# Side-chain replacements in a nanobody against a Pseudomonas tail fiber assembly protein

This mostly helical site on a Pseudomonas tail fiber assembly protein mixes hydrophobic side chains with charged ones. A binder has to cover the former without stranding the latter away from water or a partner.

Target: MEGFVITETSWAPYTESRGILDGETFVEEIPQWLIENLAKLDAERESRSLLSARMTVASDVIQPLQDDFDIEEISDENQAKLKAWKKYRSALGKTPERVGWPVTPDWPPLPEVGLA

Starting nanobody: QVQLQESGGGLVQAGGSLRLSCAASGSVSSIKIMGWYRQAPGKQRELVAVIQQGLAMYADSVKGRFTISRDNAKNTVYLQMDSLRPEDTAVYYCNALLSRGSSGDYWGQGTQVTVSS

Structure prediction before any mutation:
């Protein structure tokens, strides 16, 4: 008997020695819904990693500016920079809620920061 | 305290290439993020690229044409600019953002890039 054993998130070739384990279903061909689900899970993992790295950059830019703002020692130029980077970080955080996630994430553009 | 010195600007024909360098000196161990900004005549300064620990991020207008890189041994950041266009004409500024406790990001004096058609 040729085929596969599948779950909602996995597949393996069927072998008589291994058999069908609890939670597995035998299929003759890997169904399209599983192929699509696995691709989406891989994209989610990759896009989450990129989101985390971009959030770290934004937070590292923001942190010293926020500290200066909090003690009322921020220059006008740096206050504009702080605002622009906070807008960017907010938009980054919402990326998973926008169309295209996770396969083609709609990343926000970098701040322009030159408006102040 | 950090000092930044840019070099590598100049005049180049459209389609050409330039490589900008920014050497950092002083308290360089406190530098967390480095980047490049540019300011064209009559326009506001805009972010071109940033780099932190190998993650490079670019403005949409330069993606695919510009590459930022960093040589930690030399405390130098580079901007390789390929396929230059007249609209890339600007003064390019190196920028460094330091670790916590400093209000200062630091700027170089800028280097002129002029792209003729």
């Amino acid at each position: 008997m040729e085929g596969f054993v599948i779950t909602e998130t996995s597949w393996a070739p069927y072998t008589e020695s291994r058999g069908i384990l609890d939670g597995e279903t035998f299929v003759e061909e890997i169904p399209q819904w599983l192929i699509e689900n696995l691709a989406k899970l891989d994209a989610e993992r990759e896009s989450r990693s990129l989101l985390s790295a971009r959030m770290t950059v934004a937070s590292d830019v923001i942190q010293p500016l926020q500290d200066d703002f909090d003690i009322e020692e921020i220059s006008d130029e740096n206050q504009a920079k702080l605002k622009a980077w906070k807008k960017y970080r907010s938009a980054l955080g919402k990326t998973p809620e926008r169309v295209g996630w996770p396969v083609t994430p709609d990343w926000p553009p970098l701040p322009e920061v030159g408006l102040a | 305290q950090v000092q930044l010195q840019e070099s590598g600007g100049g005049l180049v024909q459209a389609g050409g290439s330039l490589r900008l360098s920014c050497a950092a000196s002083g308290s360089v161990s406190s530098i967390k993020i480095m980047g490049w900004y540019r300011q064209a005549p009559g326009k506001q300064r805009e972010l071109v690229a940033v780099i932190q620990q190998g993650l490079a991020m670019y403005a949409d207008s330069v993606k695919g044409r510009f590459t930022i890189s960093r040589d930690n041994a030399k405390n130098t950041v580079y901007l390789q600019m390929d396929s230059l266009r007249p609209e890339d004409t600007a003064v390019y500024y190196c920028n460094a953002l330091l670790s916590r406790g400093s209000s200062g990001d630091y700027w170089g004096q800028g280097t002129q890039v002029t792209v003729s058609s």

All structures and binding outcomes here are computed, not measured. Numbering is sequential along each chain, not an antibody scheme. Each variant makes replacements in the binder, starting from the best design so far, and is compared with that design.

## Isoleucine 33 to tyrosine, alanine 59 to valine

Ile33 in CDR1 grazes target Val57, Asp60 and Val61, and Ala59 in CDR2 grazes target Leu110. Following these replacements, the binder is predicted to bind far less tightly. No reliable pose emerges; either larger side chain may crowd the interface.

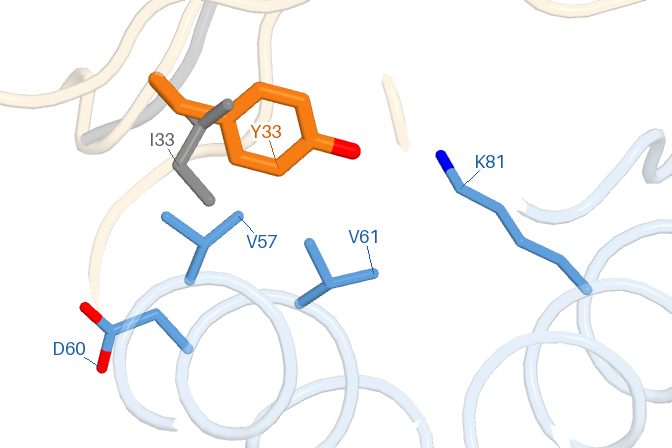
Isoleucine 33 to tyrosine on the earlier pose, old side chain gray and new orange, with target Val57, Asp60, Val61 and Lys81 blue. Only one of the repeated predictions is pictured each time, with dashes for its possible hydrogen bonds; the text counts only contacts that most of the models share.

## Lysine 32 to glutamate, valine 50 to methionine

Lys32 in CDR1 forms a salt bridge with target Asp60, while Val50 in CDR2 brushes target Val57. This variant reduces predicted binding. Its placement is uncertain, but glutamate could repel the aspartate.

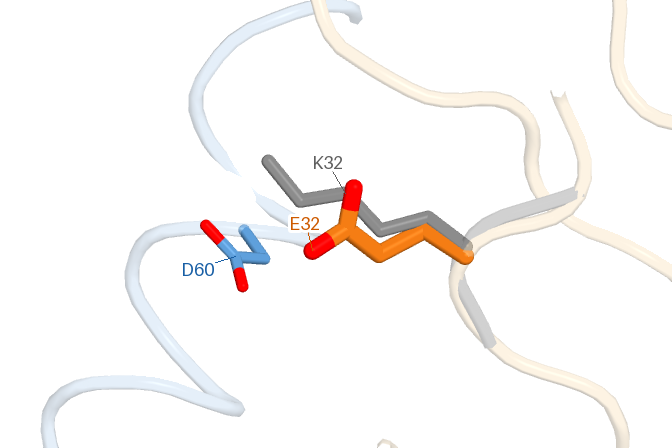
Lysine 32 to glutamate on the earlier pose, with target Asp60.

## Lysine 32 to arginine, glutamine 52 to tyrosine, tyrosine 58 to phenylalanine

Lys32 pairs with target Asp60. In CDR2, Gln52 hydrogen-bonds to that aspartate and rests on target Val57, while Tyr58 skims target Leu110. Modelled affinity decreases. With no dependable pose, disturbed bonding to the aspartate is only a possible cause.

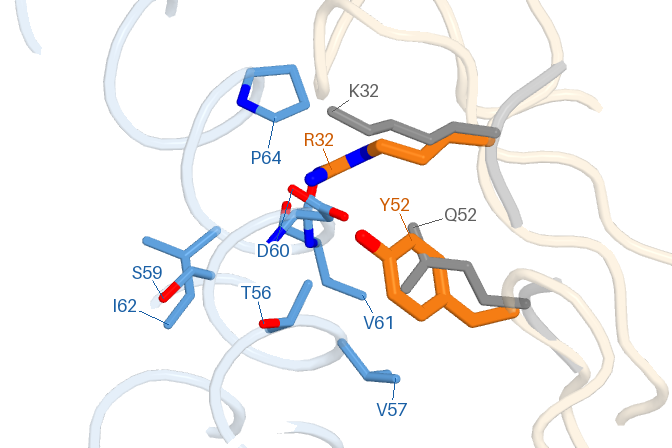
Glutamine 52 to tyrosine and lysine 32 to arginine on the earlier pose, with target Val57, Asp60 and Val61.

## Tyrosine 58 to phenylalanine, serine 102 to isoleucine

Tyr58 lightly touches target Leu110, as Ser102 in CDR3 does target Pro64. It would seem that these replacements leave predicted affinity about where it was. Phe58 keeps the faint contact and Ile102 finds no steady partner, suggesting neither hydroxyl matters much here. The starting design stays.

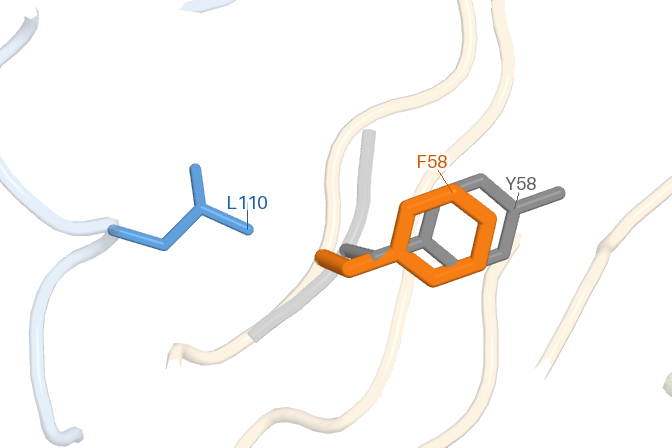
Tyrosine 58 to phenylalanine, with target Leu110.

## Lysine 32 to proline, leucine 98 to tryptophan

Lys32 bridges to target Asp60, whereas Leu98 in CDR3 has no lasting target contact. For this variant, computed affinity falls. The pose is unresolved; proline removes the charge and may distort CDR1.

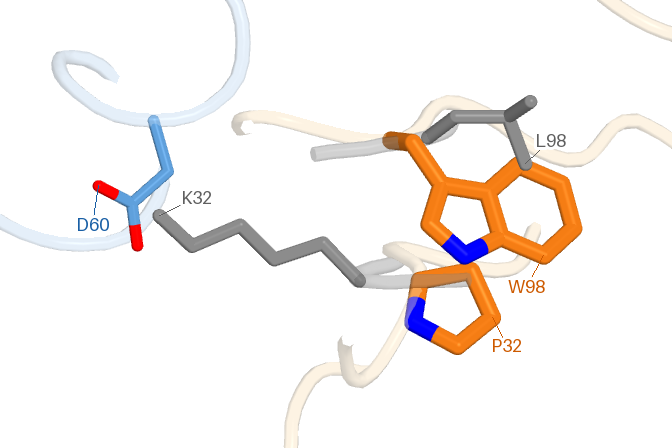
Lysine 32 to proline and leucine 98 to tryptophan, with target Asp60.

## Isoleucine 33 to phenylalanine, leucine 98 to tyrosine, serine 102 to arginine

Ile33 grazes target Val57, Asp60 and Val61, Ser102 grazes target Pro64, and Leu98 lacks a steady partner. Following these replacements, the binder is expected to bind less tightly. No trustworthy pose is available to explain why.

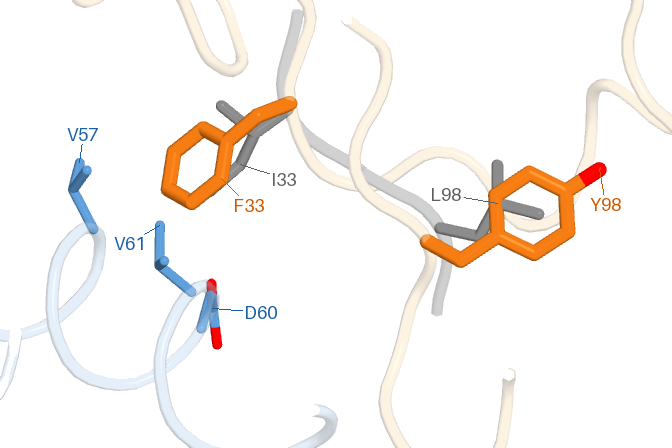
Isoleucine 33 to phenylalanine and leucine 98 to tyrosine on the earlier pose, with target Val57, Asp60 and Val61.

## Leucine 97 to tyrosine, serine 103 to asparagine

In CDR3, Leu97 rests on target Val61 and Ser103 hydrogen-bonds to target Asp68. The effect on modelled binding is to reduce it. The binder finds no clear placement; tyrosine may be too bulky against the helix.

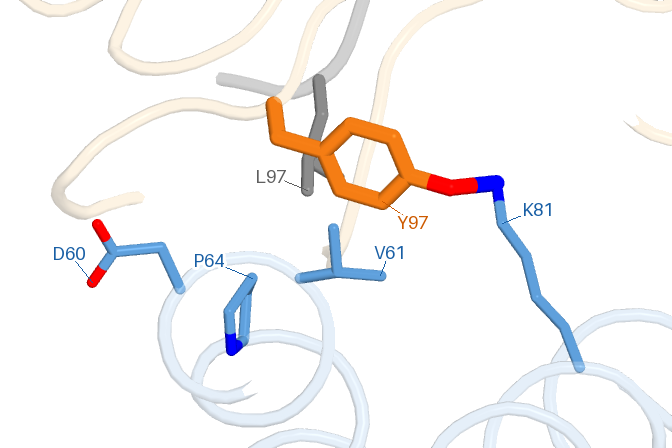
Leucine 97 to tyrosine, with target Asp60, Val61, Pro64 and Lys81.

## Valine 50 to isoleucine, glutamine 52 to arginine

Val50 brushes target Val57; Gln52 lies against it and hydrogen-bonds to target Asp60. Predicted affinity increases, and both replacements carry forward.

Ile50 reaches target Trp85, while Arg52 keeps the valine contact and forms a salt bridge with the aspartate. Arginine plausibly suits this spot because its hydrocarbon stem covers nonpolar surface while its tip meets the acid, though either replacement could supply the gain.

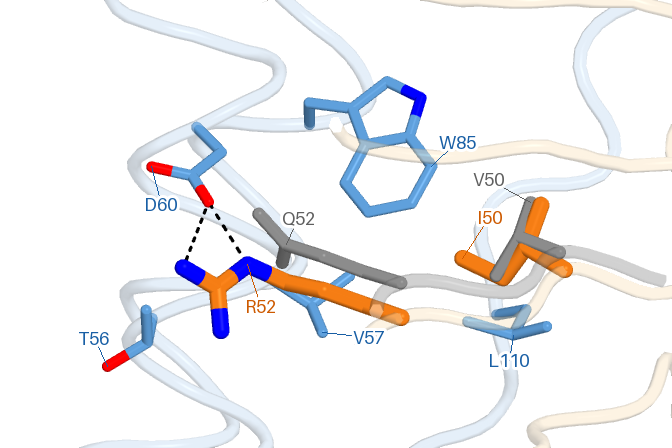
Glutamine 52 to arginine and valine 50 to isoleucine, with target Val57, Asp60 and Trp85.

## Isoleucine 33 to valine, isoleucine 50 to valine, leucine 97 to alanine

Ile33 skims target Val57, Asp60 and Val61, Ile50 contacts target Trp85, and Leu97 contacts target Val61. These replacements appear to leave computed affinity higher, and all three are kept.

Val33 now sits against target Val61, Val50 retains the tryptophan contact, and Ala97 only grazes the helix. Framework Tyr37 gains packing with target Lys81 and a hydrogen bond to target Trp85. Binder Arg45 trades target Leu115 for Glu77, and binder Lys32 loses its salt bridge. Smaller side chains may together let the framework settle closer.

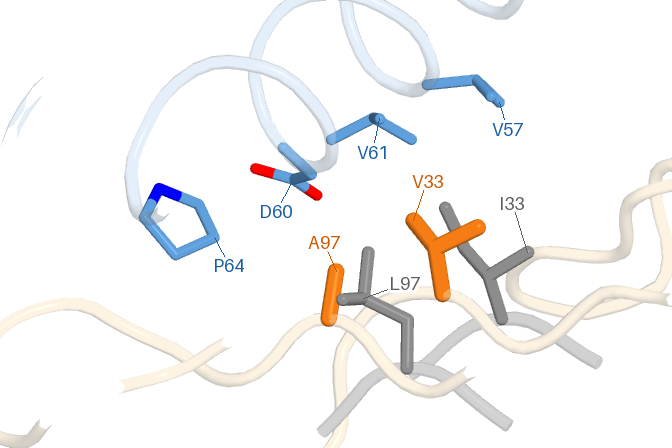
Isoleucine 33 to valine and leucine 97 to alanine, with target Val57, Asp60, Val61 and Pro64.

## Arginine 52 to phenylalanine, tyrosine 58 to asparagine

Arg52 lies along target Thr56 and Val57 and pairs with Asp60; Tyr58 brushes target Leu110. Predicted affinity falls sharply. No convincing pose remains, perhaps because phenylalanine cannot form the salt bridge.

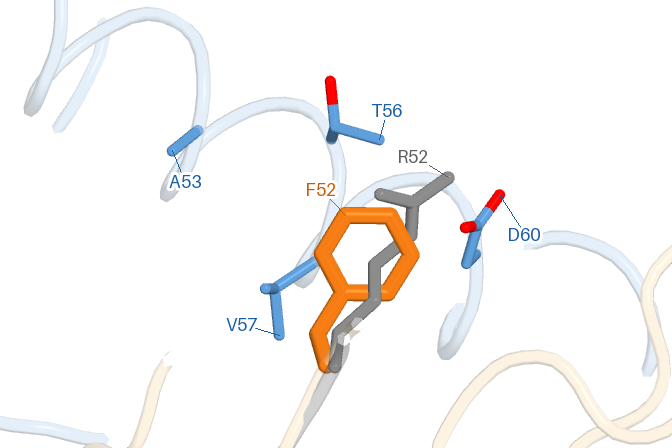
Arginine 52 to phenylalanine on the earlier pose, with target Thr56, Val57 and Asp60.

## Methionine 57 to leucine, alanine 97 to isoleucine

Met57 in CDR2 spans target Arg54, Val57 and Leu110, while Ala97 grazes target Asp60, Val61 and Pro64. Following these replacements, the binder is predicted to bind less tightly.

Leu57 misses target Val57. Ile97 presses on target Val61 and Pro64, yet framework Arg45 leaves target Glu77 and framework Trp107 loses its hydrogen bond to target Asn78. Added bulk may prop the surfaces apart.

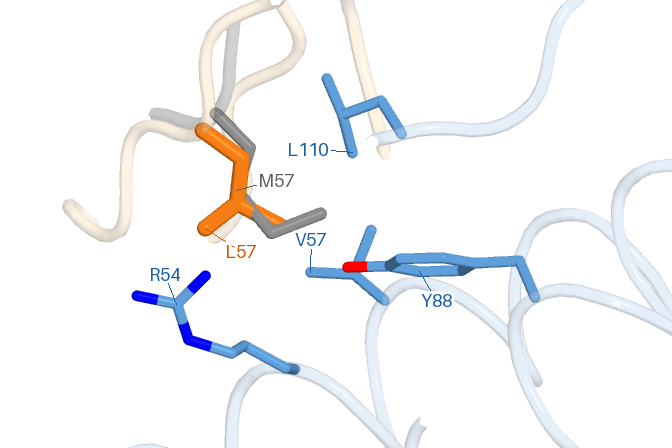
Methionine 57 to leucine, with target Arg54, Val57, Tyr88 and Leu110.

## Valine 33 to alanine, serine 99 to glycine

Val33 rests on target Val61, and Ser99 in CDR3 skims target Gln63. This variant greatly reduces modelled binding. Its pose is uncertain; alanine may be too short to reach, and glycine may loosen the loop.

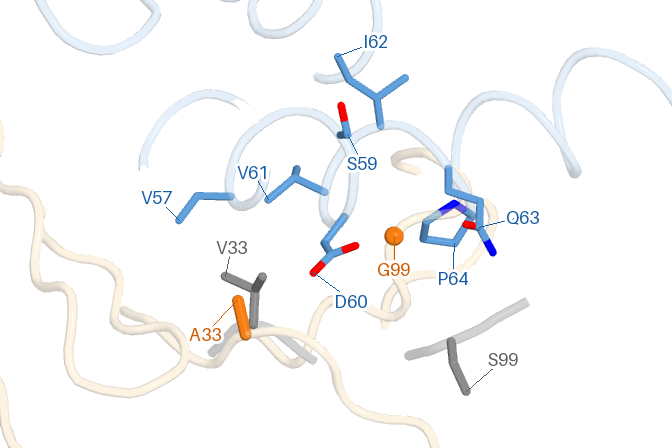
Valine 33 to alanine and serine 99 to glycine on the earlier pose, with target Val57, Val61 and Gln63.

## Arginine 52 to tyrosine, glycine 104 to phenylalanine

Arg52 pairs with target Asp60, and Gly104 in CDR3 brushes target Pro64. Computed affinity decreases steeply. Without a reliable pose, lost charge pairing and loop crowding are both plausible.

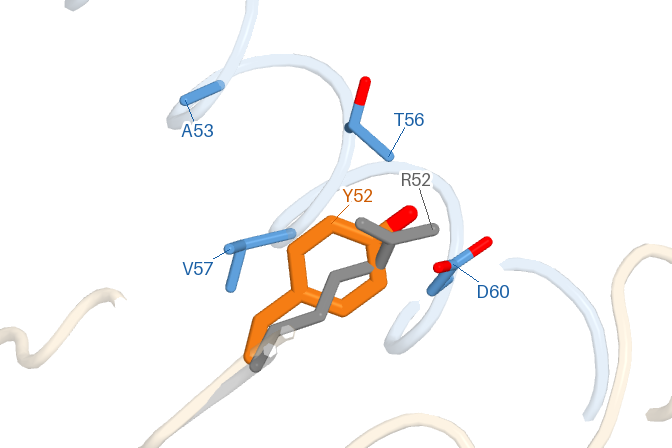
Arginine 52 to tyrosine on the earlier pose, with target Thr56, Val57 and Asp60.

## Serine 103 to glycine, aspartate 105 to phenylalanine

Ser103 now only grazes target Asp68. Asp105, also in CDR3, touches target Leu65, hydrogen-bonds to Asn78 and pairs with Lys81. It would seem that these replacements leave predicted affinity higher, and both carry forward.

The Gly103 backbone hydrogen-bonds to target Asp68, and Phe105 covers target Pro64, Leu65 and Asn78. Framework Gln44 meets target Glu77, and framework Arg45 gains backbone hydrogen bonds with target Glu77 and Lys81, although binder Asn95 loses its bond to that lysine. Burying nonpolar surface may outweigh the lost salt bridge, with glycine possibly helping the loop fit.

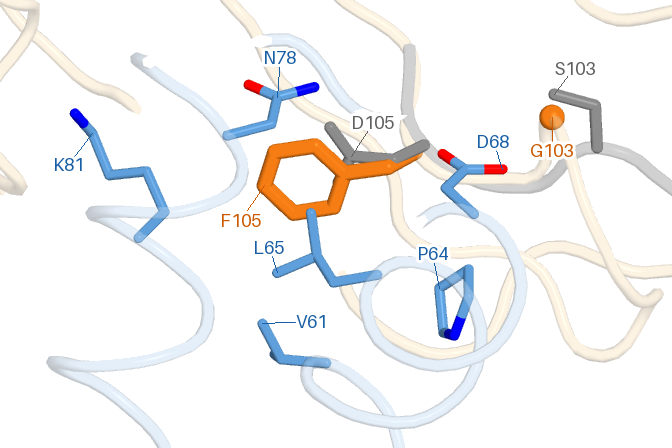
Aspartate 105 to phenylalanine and serine 103 to glycine, with target Pro64, Leu65, Asp68, Asn78 and Lys81.

## Arginine 52 to glutamate, arginine 100 to lysine

Arg52 bridges to target Asp60, and Arg100 in CDR3 makes a backbone hydrogen bond with target Gln63. Modelled affinity falls. The binder adopts another pose, where Glu52 pairs with target Arg54 and touches Leu110, while Lys100 has no steady partner. Charge reversal probably disfavors the earlier arrangement.

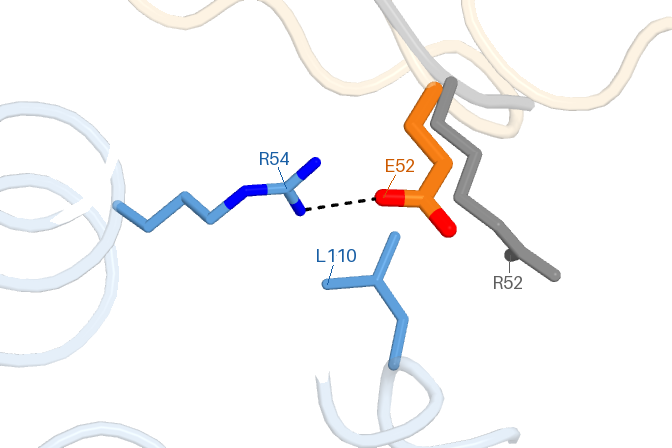
Arginine 52 to glutamate, the old binder laid onto the new pose, with target Arg54 and Leu110.

## Valine 50 to threonine, tyrosine 58 to lysine

Val50 lies against target Trp85, and Tyr58 skims target Leu110. Following these replacements, the binder is expected to bind much less tightly. No clear pose emerges; a hydroxyl and a charge may suit these hydrophobic neighbors poorly.

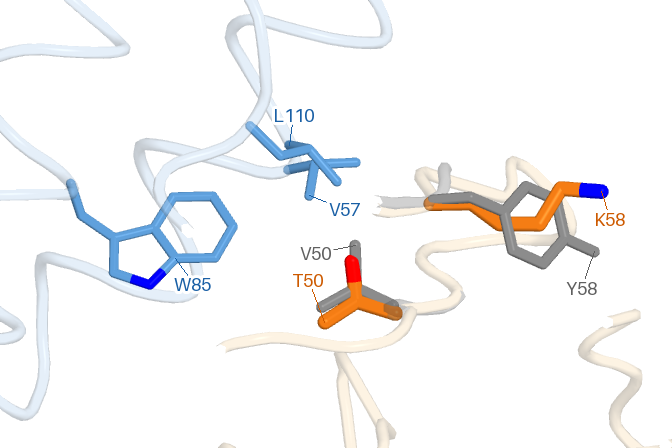
Valine 50 to threonine and tyrosine 58 to lysine on the earlier pose, with target Val57, Trp85 and Leu110.

## Glycine 101 to asparagine, glycine 104 to asparagine, phenylalanine 105 to leucine

In CDR3, Gly101 brushes target Gln63, Pro64 and Asp67, Gly104 brushes the same proline, and Phe105 covers target Pro64, Leu65 and Asn78. The variant strongly reduces predicted binding. Its placement is unresolved; the loop may need its glycines, its ring, or both.

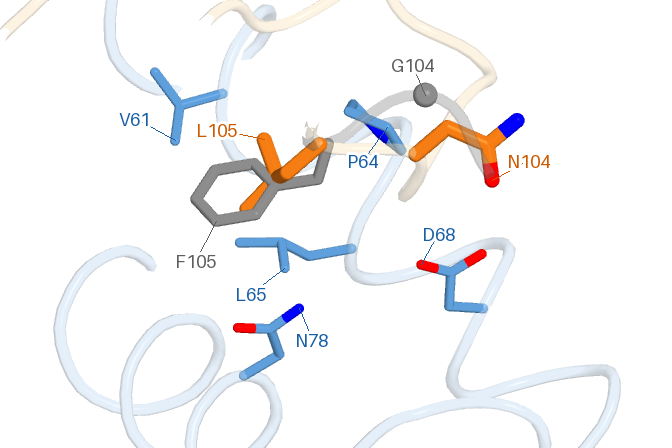
Phenylalanine 105 to leucine and glycine 104 to asparagine on the earlier pose, with target Pro64, Leu65 and Asn78.

## Arginine 52 to glutamine, alanine 97 to leucine, phenylalanine 105 to aspartate

Arg52 pairs with target Asp60, Ala97 now rests on target Val61, and Phe105 covers target Pro64, Leu65 and Asn78. With these returned to their starting residues, computed affinity decreases greatly. No dependable pose results, consistent with the three mattering as a group.

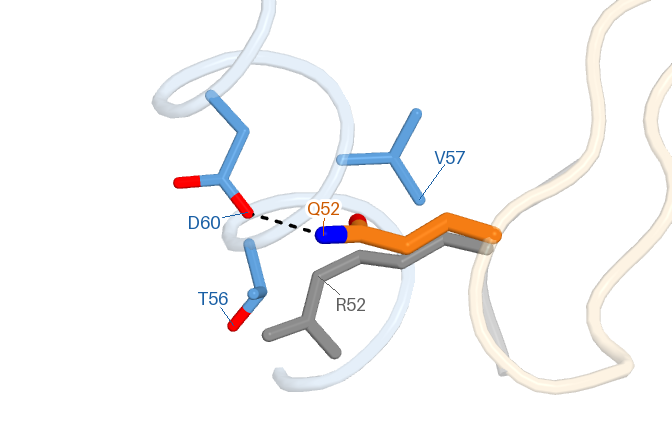
Arginine 52 to glutamine, with target Thr56, Val57 and Asp60.

## The resulting design

The best design overall is the variant that introduces serine 103 to glycine and aspartate 105 to phenylalanine. It also carries isoleucine 33 to valine, glutamine 52 to arginine and leucine 97 to alanine. It is predicted to bind far better than the start, with moderate confidence in the modelled interface.

Final nanobody: QVQLQESGGGLVQAGGSLRLSCAASGSVSSIKVMGWYRQAPGKQRELVAVIRQGLAMYADSVKGRFTISRDNAKNTVYLQMDSLRPEDTAVYYCNAALSRGSGGFYWGQGTQVTVSS

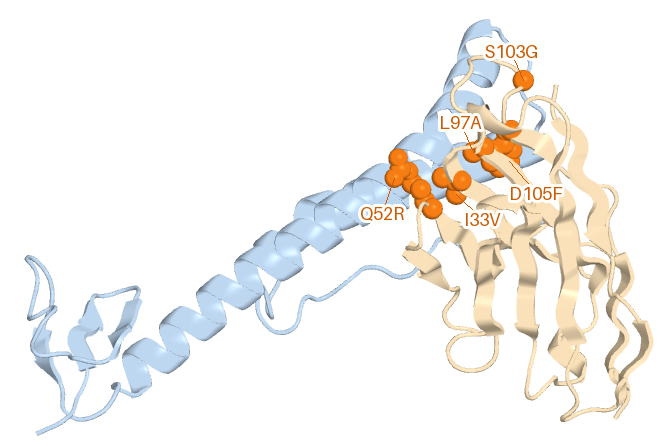
The final complex, target pale blue and binder pale orange, with side chains that differ from the start as orange spheres.

## What this target wants from a binder

Every variant combines replacements, so single-position preferences are inferences. The predictions favor arginine at binder position 52 opposite target Asp60, compact Val33 and Ala97 against target Val61, and phenylalanine at 105 over target Pro64 and Leu65. They also favor an aliphatic residue at 50 beside target Trp85, a long, flexible Met57 spanning target Arg54, Val57 and Leu110, and a glycine-rich CDR3 whose backbone reaches target Asp68. Framework Tyr37, Gln44, Arg45, Leu47 and Trp107 complete the interface around target Glu77, Asn78, Lys81 and Trp85.

The predictions disfavor variants with aromatic or acidic residues at binder position 52, rings or alanine at 33, bulk at 97, replacements of Lys32, or polar replacements at 50 and 58.